Side-Chain Swaps in a Nanobody Against a Tetratricopeptide Repeat Protein

Our target is a tetratricopeptide repeat protein from Nitrososphaerota: MAPLFRYPKRRLRKMVQKGEYAEALQYGMSIEPEYAEDHDFLFIMGSIYYIMEEPRSAIKYLDHAVSLRPDDIEALMLMTNAHLSLKQRQEAASCCMHILKVDPGHTEAKSLLGDLQG

Our first template is this nanobody, numbered sequentially along its chain: QVQLVESGGGSVQAGGSLRLSCAASGSTSSIRTMGWFRQAPGKEREGVAALLTSNGSTYYANSVKGRFTVSLDNAKNTVYLQMNSLKPEDTALYYCAATRVPLRGVTHDFLFPYWGQGTQVTVSA

Modelled complex:
């Protein structure tokens, strides 16, 4: 195939970096059958849905990304943000505890967990 | 539409201080997170600090904790980055960025749709 199709994840990332979020989402959905088990793809899709204020869809993609790479603190932090936008305090706290299992010195997760558990 | 304009960059010797300013204009009421990023020559752009506009919570990269402080002047729609105890490795082009969603913590630049043009900070040994 022509070189244009060699880099679908790079193309998706470039669209997001340009702020073309709706277009990036549409493109990402078109390549999803090929990349459905790719952590970087799932993380980017979850990020797009969060930026577009669709936190339930964001959580679906980010949870899948974390299942593939359980030490991905960046994905866990985005999930935390998405859960909080849905007022799902217990789910956000669970994400923070997961972050602290990976990095016990993570200042933001420690502080946020303290606020969430009172 | 949000416009961001940075100022306050310059050259200092190691151990010195600088204060960067980021004036925001346009549809600023929609902004939920303000961030500072930096890019050194030949390196990827990295997050430095972030601030939630709703409650003023601040977040920092480990490399700058205790040395840098981010603050917001709501009346002026201006975010500041106070940089103390500067090191040569802090040399970079510094950018102000903004996003419409809450981001707790320092995170990826692609989560920020609005960017300033950058201001240079140079720290000599």
């Amino acid at each position: 195939m022509a070189p244009l199709f060699r880099y679908p994840k790079r193309r998706l990332r470039k669209m997001v970096q340009k702020g073309e979020y709706a277009e990036a989402l549409q493109y990402g959905m078109s390549i999803e059958p090929e990349y459905a088990e790719d952590h970087d793809f799932l993380f980017i899709m979850g990020s797009i849905y969060y930026i577009m204020e669709e936190p339930r869809s964001a959580i679906k993609y980010l949870d899948h990304a974390v299942s593939l790479r359980p030490d991905d603190i960046e994905a866990l932090m985005l999930m935390t943000n998405a859960h909080l936008s849905l007022k799902q305090r217990q789910e956000a706290a669970s994400c923070c505890m997961h972050i602290l299992k990976v990095d016990p010195g993570h200042t933001e997760a420690k502080s946020l967990l303290g606020d969430l558990q009172g | 539409q949000v416009q961001l304009v940075e100022s306050g960059g310059g050259s200092v010797q190691a151990g010195g201080s600088l204060r960067l300013s980021c004036a925001a204009s346009g549809s600023t009421s929609s902004i939920r997170t303000m961030g500072w990023f930096r890019q050194a020559p030949g390196k990827e752009r990295e997050g430095v600090a972030a601030l939630l506009t709703s409650n003023g919570s601040t977040y920092y990269a480990n490399s700058v904790k205790g040395r840098f402080t981010v603050s917001l002047d709501n009346a002026k729609n201006t975010v500041y980055l106070q940089m103390n105890s500067l090191k040569p490795e802090d040399t970079a082009l510094y950018y102000c960025a903004a996003t419409r969603v809450p981001l707790r913590g320092v995170t990826h630049d692609f989560l920020f749709p609005y960017w300033g043009q950058g201001t240079q900070v140079t720290v000599s040994a």

All the structures and outcomes here are computed predictions about the interface, not measurements.

The first mutant changes phenylalanine 110 to tyrosine, in the binder's CDR3 loop, and predicted binding is sharply reduced. Phe110 rests against the target's Val16, Gln17 and Phe43, with a backbone hydrogen bond to Tyr21. Tyrosine keeps the first two but trades the others for Arg13 and Ile44. The whole binder shifts and loses contacts with the target's Tyr50, perhaps because the added hydroxyl fits poorly in the original position.

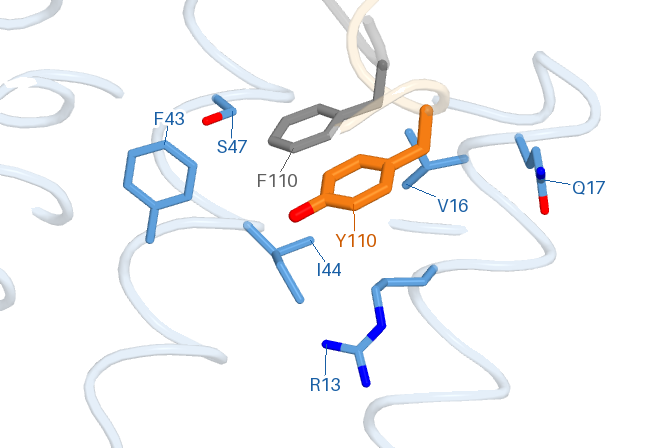
Phenylalanine 110 to tyrosine, with the old side chain gray, the new one orange, and target residues including Val16, Gln17 and Phe43 blue. In every panel, a dashed line is a polar contact in that particular model; the description keeps to bonds found in a majority of the models.

Next, also in CDR3, we take valine 101 to glutamate. This mutant is far less likely to bind, by the model. Valine sits against the target's Tyr50 and Ile51, whereas with glutamate no reliable binding arrangement emerges. Burying a charge on that hydrophobic patch is probably costly.

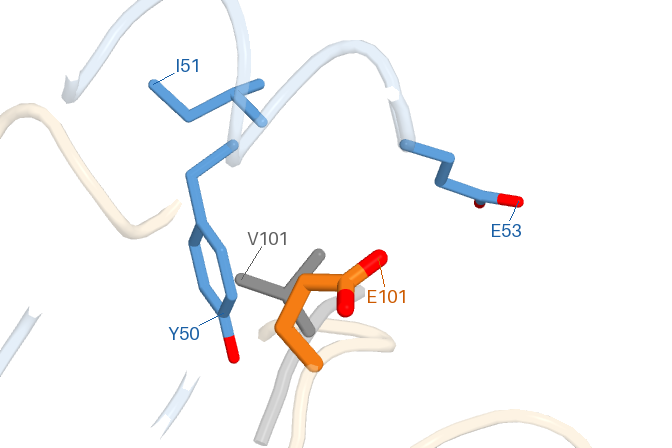
Valine 101 to glutamate, beside the target's Tyr50, Ile51 and Glu53.

What about valine 101 to leucine? Computed binding goes down steeply, and again the binder cannot be placed with confidence. Leucine is hydrophobic but longer, so the site at the target's Tyr50 and Ile51 seems to select for size and shape too.

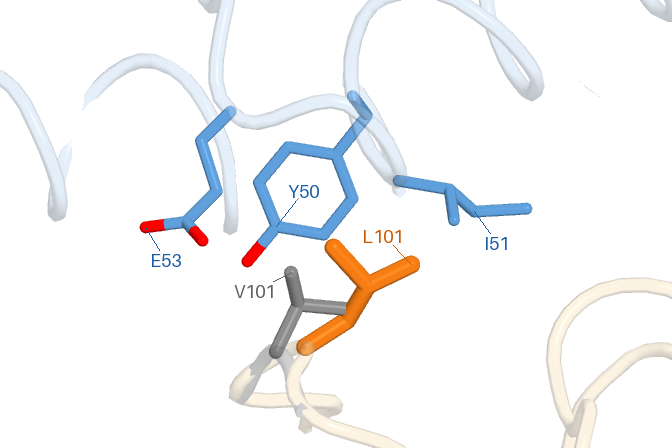
Valine 101 to leucine, laid onto the template's pose near the target's Tyr50 and Ile51.

Over in CDR2, we change tyrosine 59 to arginine, which is predicted to strengthen binding. Both side chains lie against the target's Glu108, but the positively charged arginine adds a salt bridge. That plausibly outweighs a hydrogen bond lost between the binder's Arg104 and the target's Asn81. This mutant becomes the template.

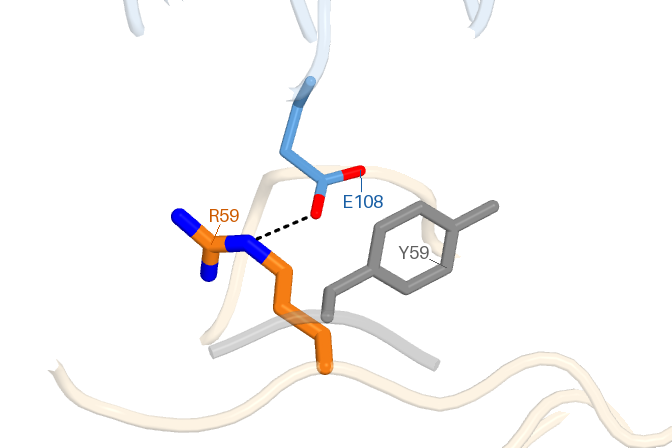
Tyrosine 59 to arginine, beside the target's Glu108.

Back in CDR3, proline 102 to glutamate is computed to be highly unfavorable. The backbone hydrogen bond to the target's Tyr50 survives, but the binder's Arg104 rearranges its bonding to Asn81, and its Phe110 loses contact with Ser47. Those changes suggest a disturbed loop, though they don't fully explain so large an effect.

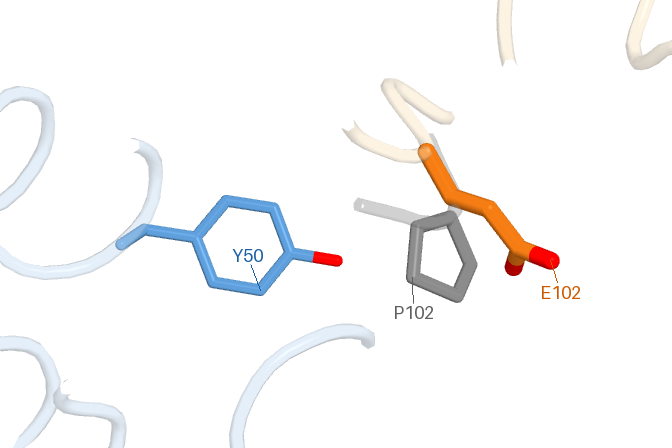
Proline 102 to glutamate, with the target's Tyr50.

Now three CDR3 swaps come together: leucine 103 to valine, arginine 104 to lysine and glycine 105 to alanine. Predicted binding falls a long way. Residue 103 leaves the target's Tyr50, residue 104 leaves Asn81, Leu84 and Leu112, and all three now contact the target's Glu74 as the binder shifts. Each swap looks conservative, yet together they reseat the loop, and we can't blame any one alone.

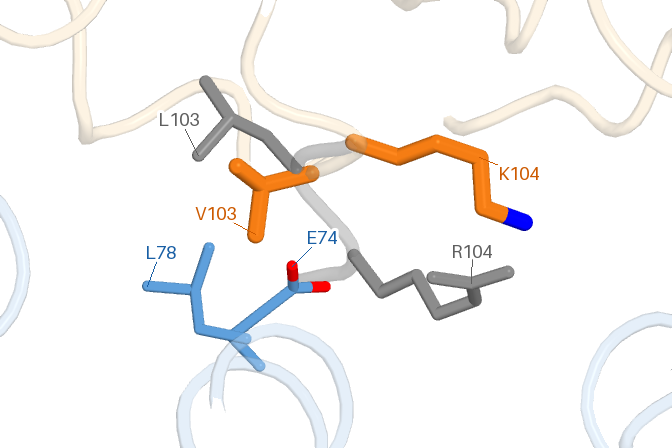
Arginine 104 to lysine and leucine 103 to valine near the target's Glu74 and Leu78, with the old binder laid onto the new pose.

A single swap, leucine 103 to aspartate, is predicted to weaken binding greatly. Leucine leans on the target's Tyr50, while the mutant finds no convincing way to dock. A short, charged side chain is presumably a poor partner for that aromatic ring.

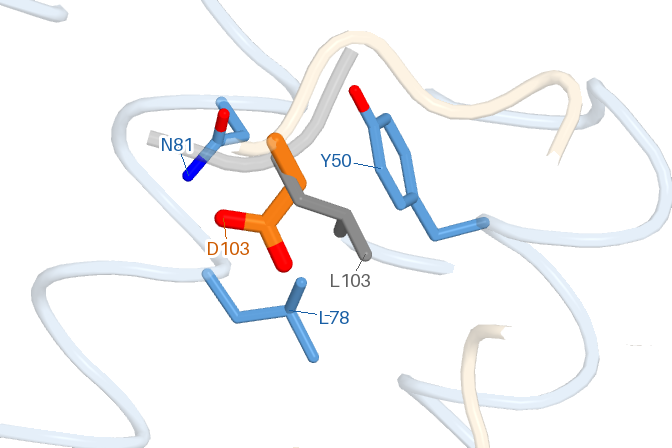
Leucine 103 to aspartate, laid onto the template's pose by the target's Tyr50, Leu78 and Asn81.

The next mutant combines proline 102 to threonine, arginine 104 to threonine and phenylalanine 110 to leucine, all in CDR3. Computed binding goes up. The threonines preserve the backbone hydrogen bonds to the target's Tyr50 and Asn81, and Thr104 still reaches Leu112, though not Leu84. Leu110 holds on to the target's Val16 and Gln17 and exchanges Phe43 and Ser47 for Arg13. Nearby, the binder's Leu111 gains contact with Leu78, while its His108 loses a hydrogen bond to Glu74. The loop may settle more comfortably, but the credit belongs to the set, and all three swaps enter the template.

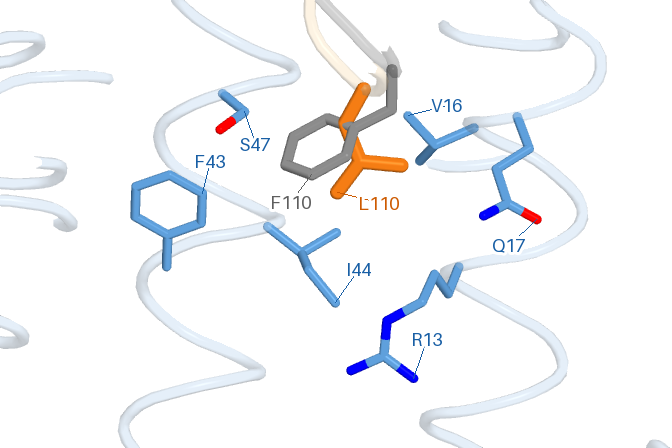
Phenylalanine 110 to leucine, among target residues including Arg13, Val16, Gln17 and Phe43.

On this template, we change valine 106 to leucine in CDR3, and predicted binding is much reduced. Valine lies against the target's Glu74, whereas leucine merely grazes Glu108. The binder's His108 loses its hold on Glu74 too, so the longer side chain may be displacing this stretch of loop.

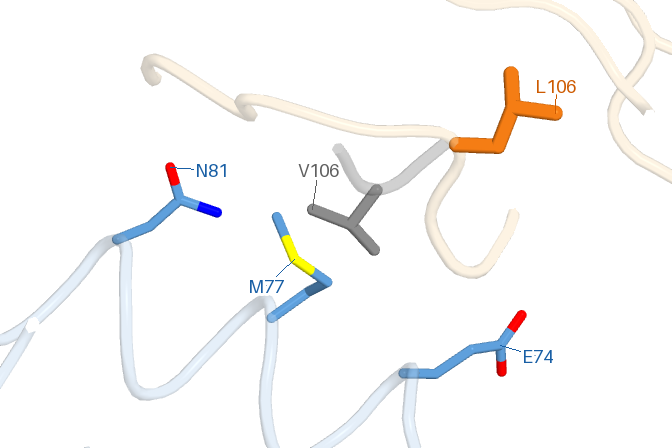
Valine 106 to leucine, with the target's Glu74, Met77 and Asn81.

Two residues along, histidine 108 to asparagine makes the nanobody much less likely to bind, by the model. The histidine ring fits against the target's Phe43 and Glu74, and asparagine hardly reaches either. The smaller amide apparently can't replace the ring's packing surface.

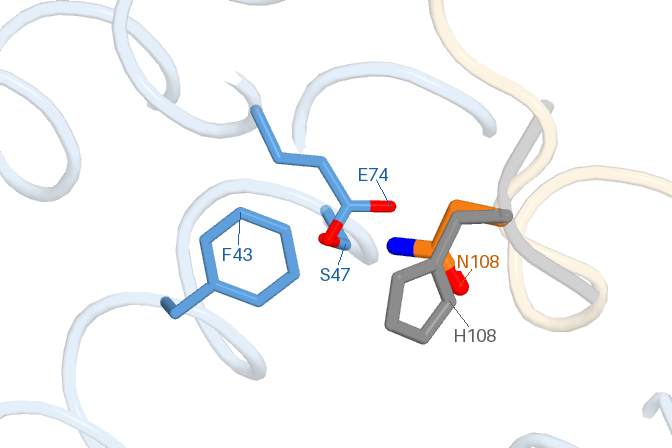
Histidine 108 to asparagine, near the target's Phe43, Ser47 and Glu74.

Near the start of CDR3, threonine 99 to serine is computed to be strongly unfavorable. Threonine only brushes the target's Ile51, and serine makes no lasting contact. Farther along, the binder's Thr104 loses its backbone hydrogen bond to Asn81, although new contacts form with the target's Met77 and Gln17. The missing methyl group may help support the loop's shape.

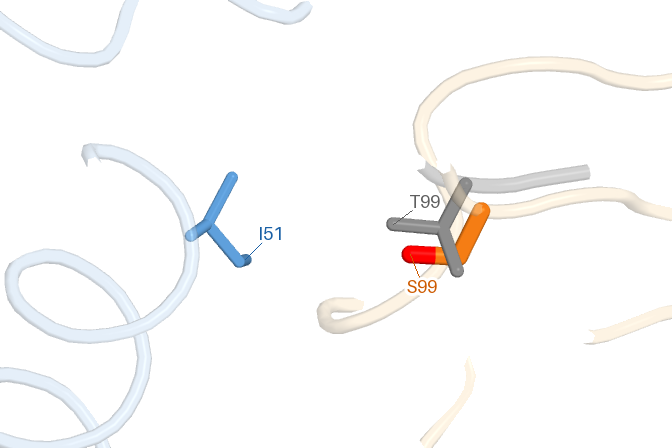
Threonine 99 to serine, beside the target's Ile51.

Toward the loop's other end, we take phenylalanine 112 to tyrosine, and computed binding drops sharply. A faint contact with the target's Tyr21 disappears, which is too little to explain the result.

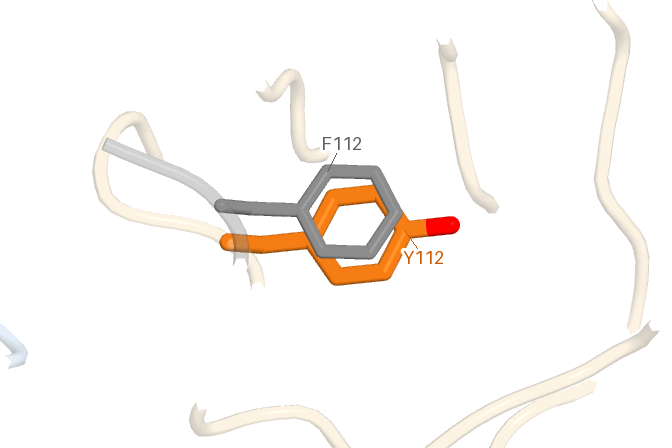
Phenylalanine 112 to tyrosine, with no target residue close enough to draw.

Then we have serine 57 to arginine in CDR2, together with arginine 100 to glycine and valine 106 to leucine in CDR3. The combination is predicted to weaken binding severely. Arg57 gains a salt bridge to the target's Asp115, residue 100 loses a glancing contact with Glu53, and residue 106 leaves Glu74 for a backbone hydrogen bond to Glu108. Leu106 is a suspect, having fared badly alone, but glycine could also loosen the loop.

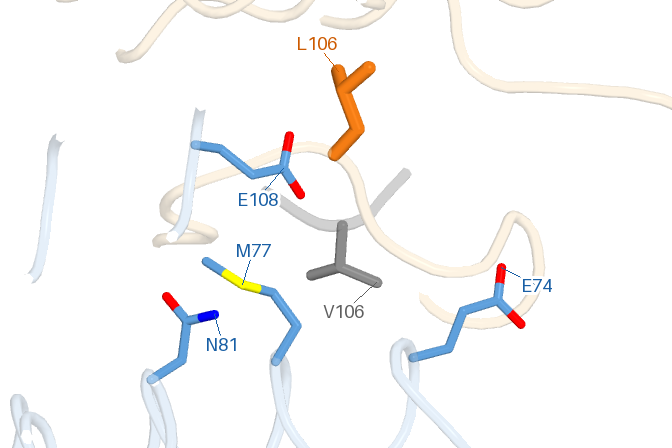
Valine 106 to leucine in the combined mutant, with the target's Glu74, Met77, Asn81 and Glu108.

Returning to the middle of CDR3, we change leucine 103 to lysine. Predicted binding is greatly reduced, and the template's contact with the target's Tyr50 gives way to an uncertain placement of the binder. Both charges have now fared alike here, suggesting that this spot needs a nonpolar side chain.

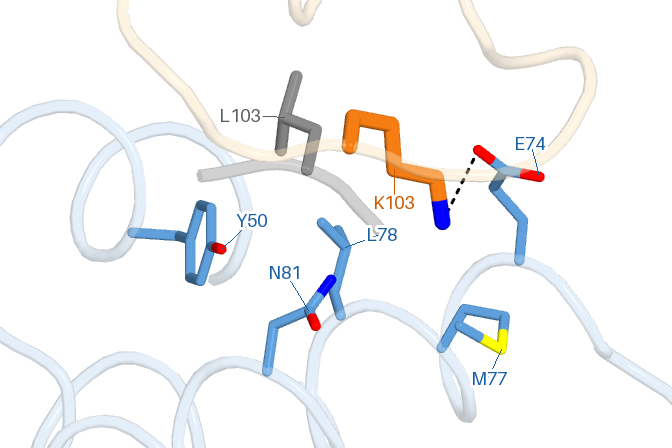
Leucine 103 to lysine, laid onto the template's pose among target residues including Tyr50, Glu74 and Leu78.

What does serine 57 to arginine do by itself? Predicted binding is essentially unchanged. Serine has no stable partner on the target, and arginine forms a salt bridge to Asp115. The attraction may only just repay the cost of ordering a flexible side chain and shedding water. The template keeps its serine.

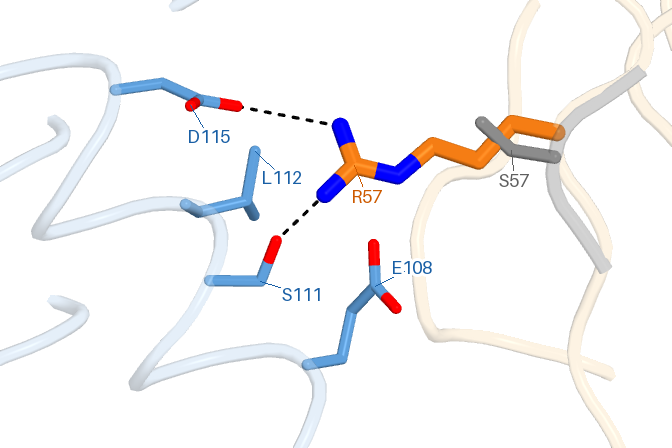
Serine 57 to arginine, near the target's Glu108, Ser111, Leu112 and Asp115.

Staying in CDR2, we take arginine 59 to tyrosine, reversing the earlier swap, and computed binding stays about level. The salt bridge to the target's Glu108 goes, but the packing remains. The binder's Tyr60 gains a backbone hydrogen bond to Glu108, and its Asn62 bonds to the target's Gly105 and Thr107. These may compensate, making the salt bridge dispensable in this setting. The template retains arginine.

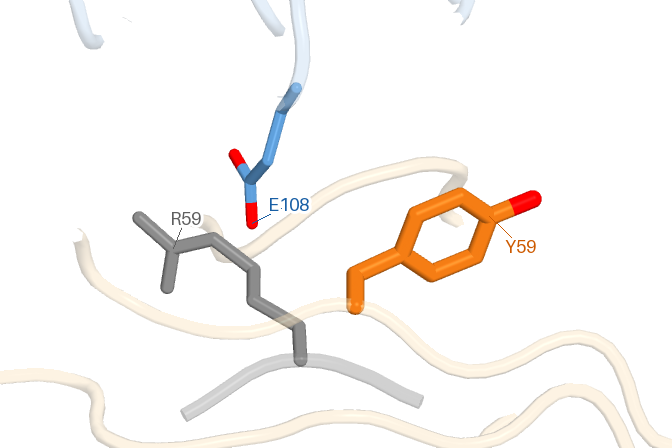
Arginine 59 to tyrosine, beside the target's Glu108.

The best design overall therefore carries Arg59, Thr102, Thr104 and Leu110. Its interface is confidently modelled, and its predicted binding is far better than at the start. Here is its sequence: QVQLVESGGGSVQAGGSLRLSCAASGSTSSIRTMGWFRQAPGKEREGVAALLTSNGSTRYANSVKGRFTVSLDNAKNTVYLQMNSLKPEDTALYYCAATRVTLTGVTHDLLFPYWGQGTQVTVSA

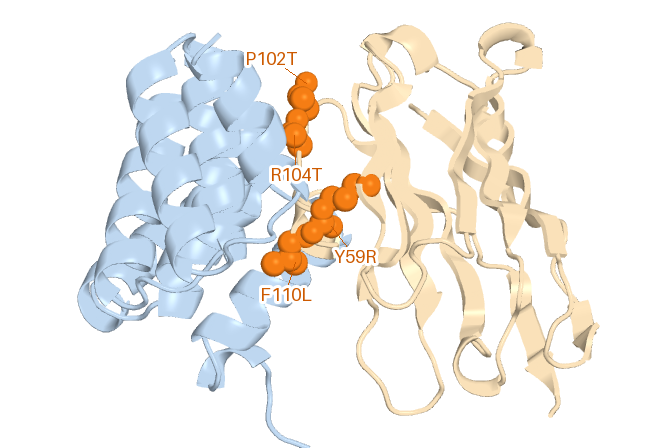
The final complex, with the target pale blue, the binder pale orange and the side chains that differ from the start as orange spheres.

So what does this target want? The predictions favor a closely fitted, largely hydrophobic CDR3: a compact valine at 101 and a nonpolar leucine at 103 against the target's Tyr50, and leucine at 111 against Ser47, Ile51 and Leu78. They favor valine at 106 and a histidine ring at 108 by the target's Glu74. Positions 102 and 104 supply backbone hydrogen bonds to the target's Tyr50 and Asn81, and threonines there are favored as a set with leucine at 110. In CDR2, arginine at 59 suits the target's Glu108, although tyrosine does about as well in the final design.

The predictions argue against charge at binder position 103, glutamate at 101 or 102, leucine at 101 or 106, tyrosine at 110 or 112, and trimming the side chains at 99 or 108. In this loop, even a single methyl or hydroxyl group can make a large difference to computed binding.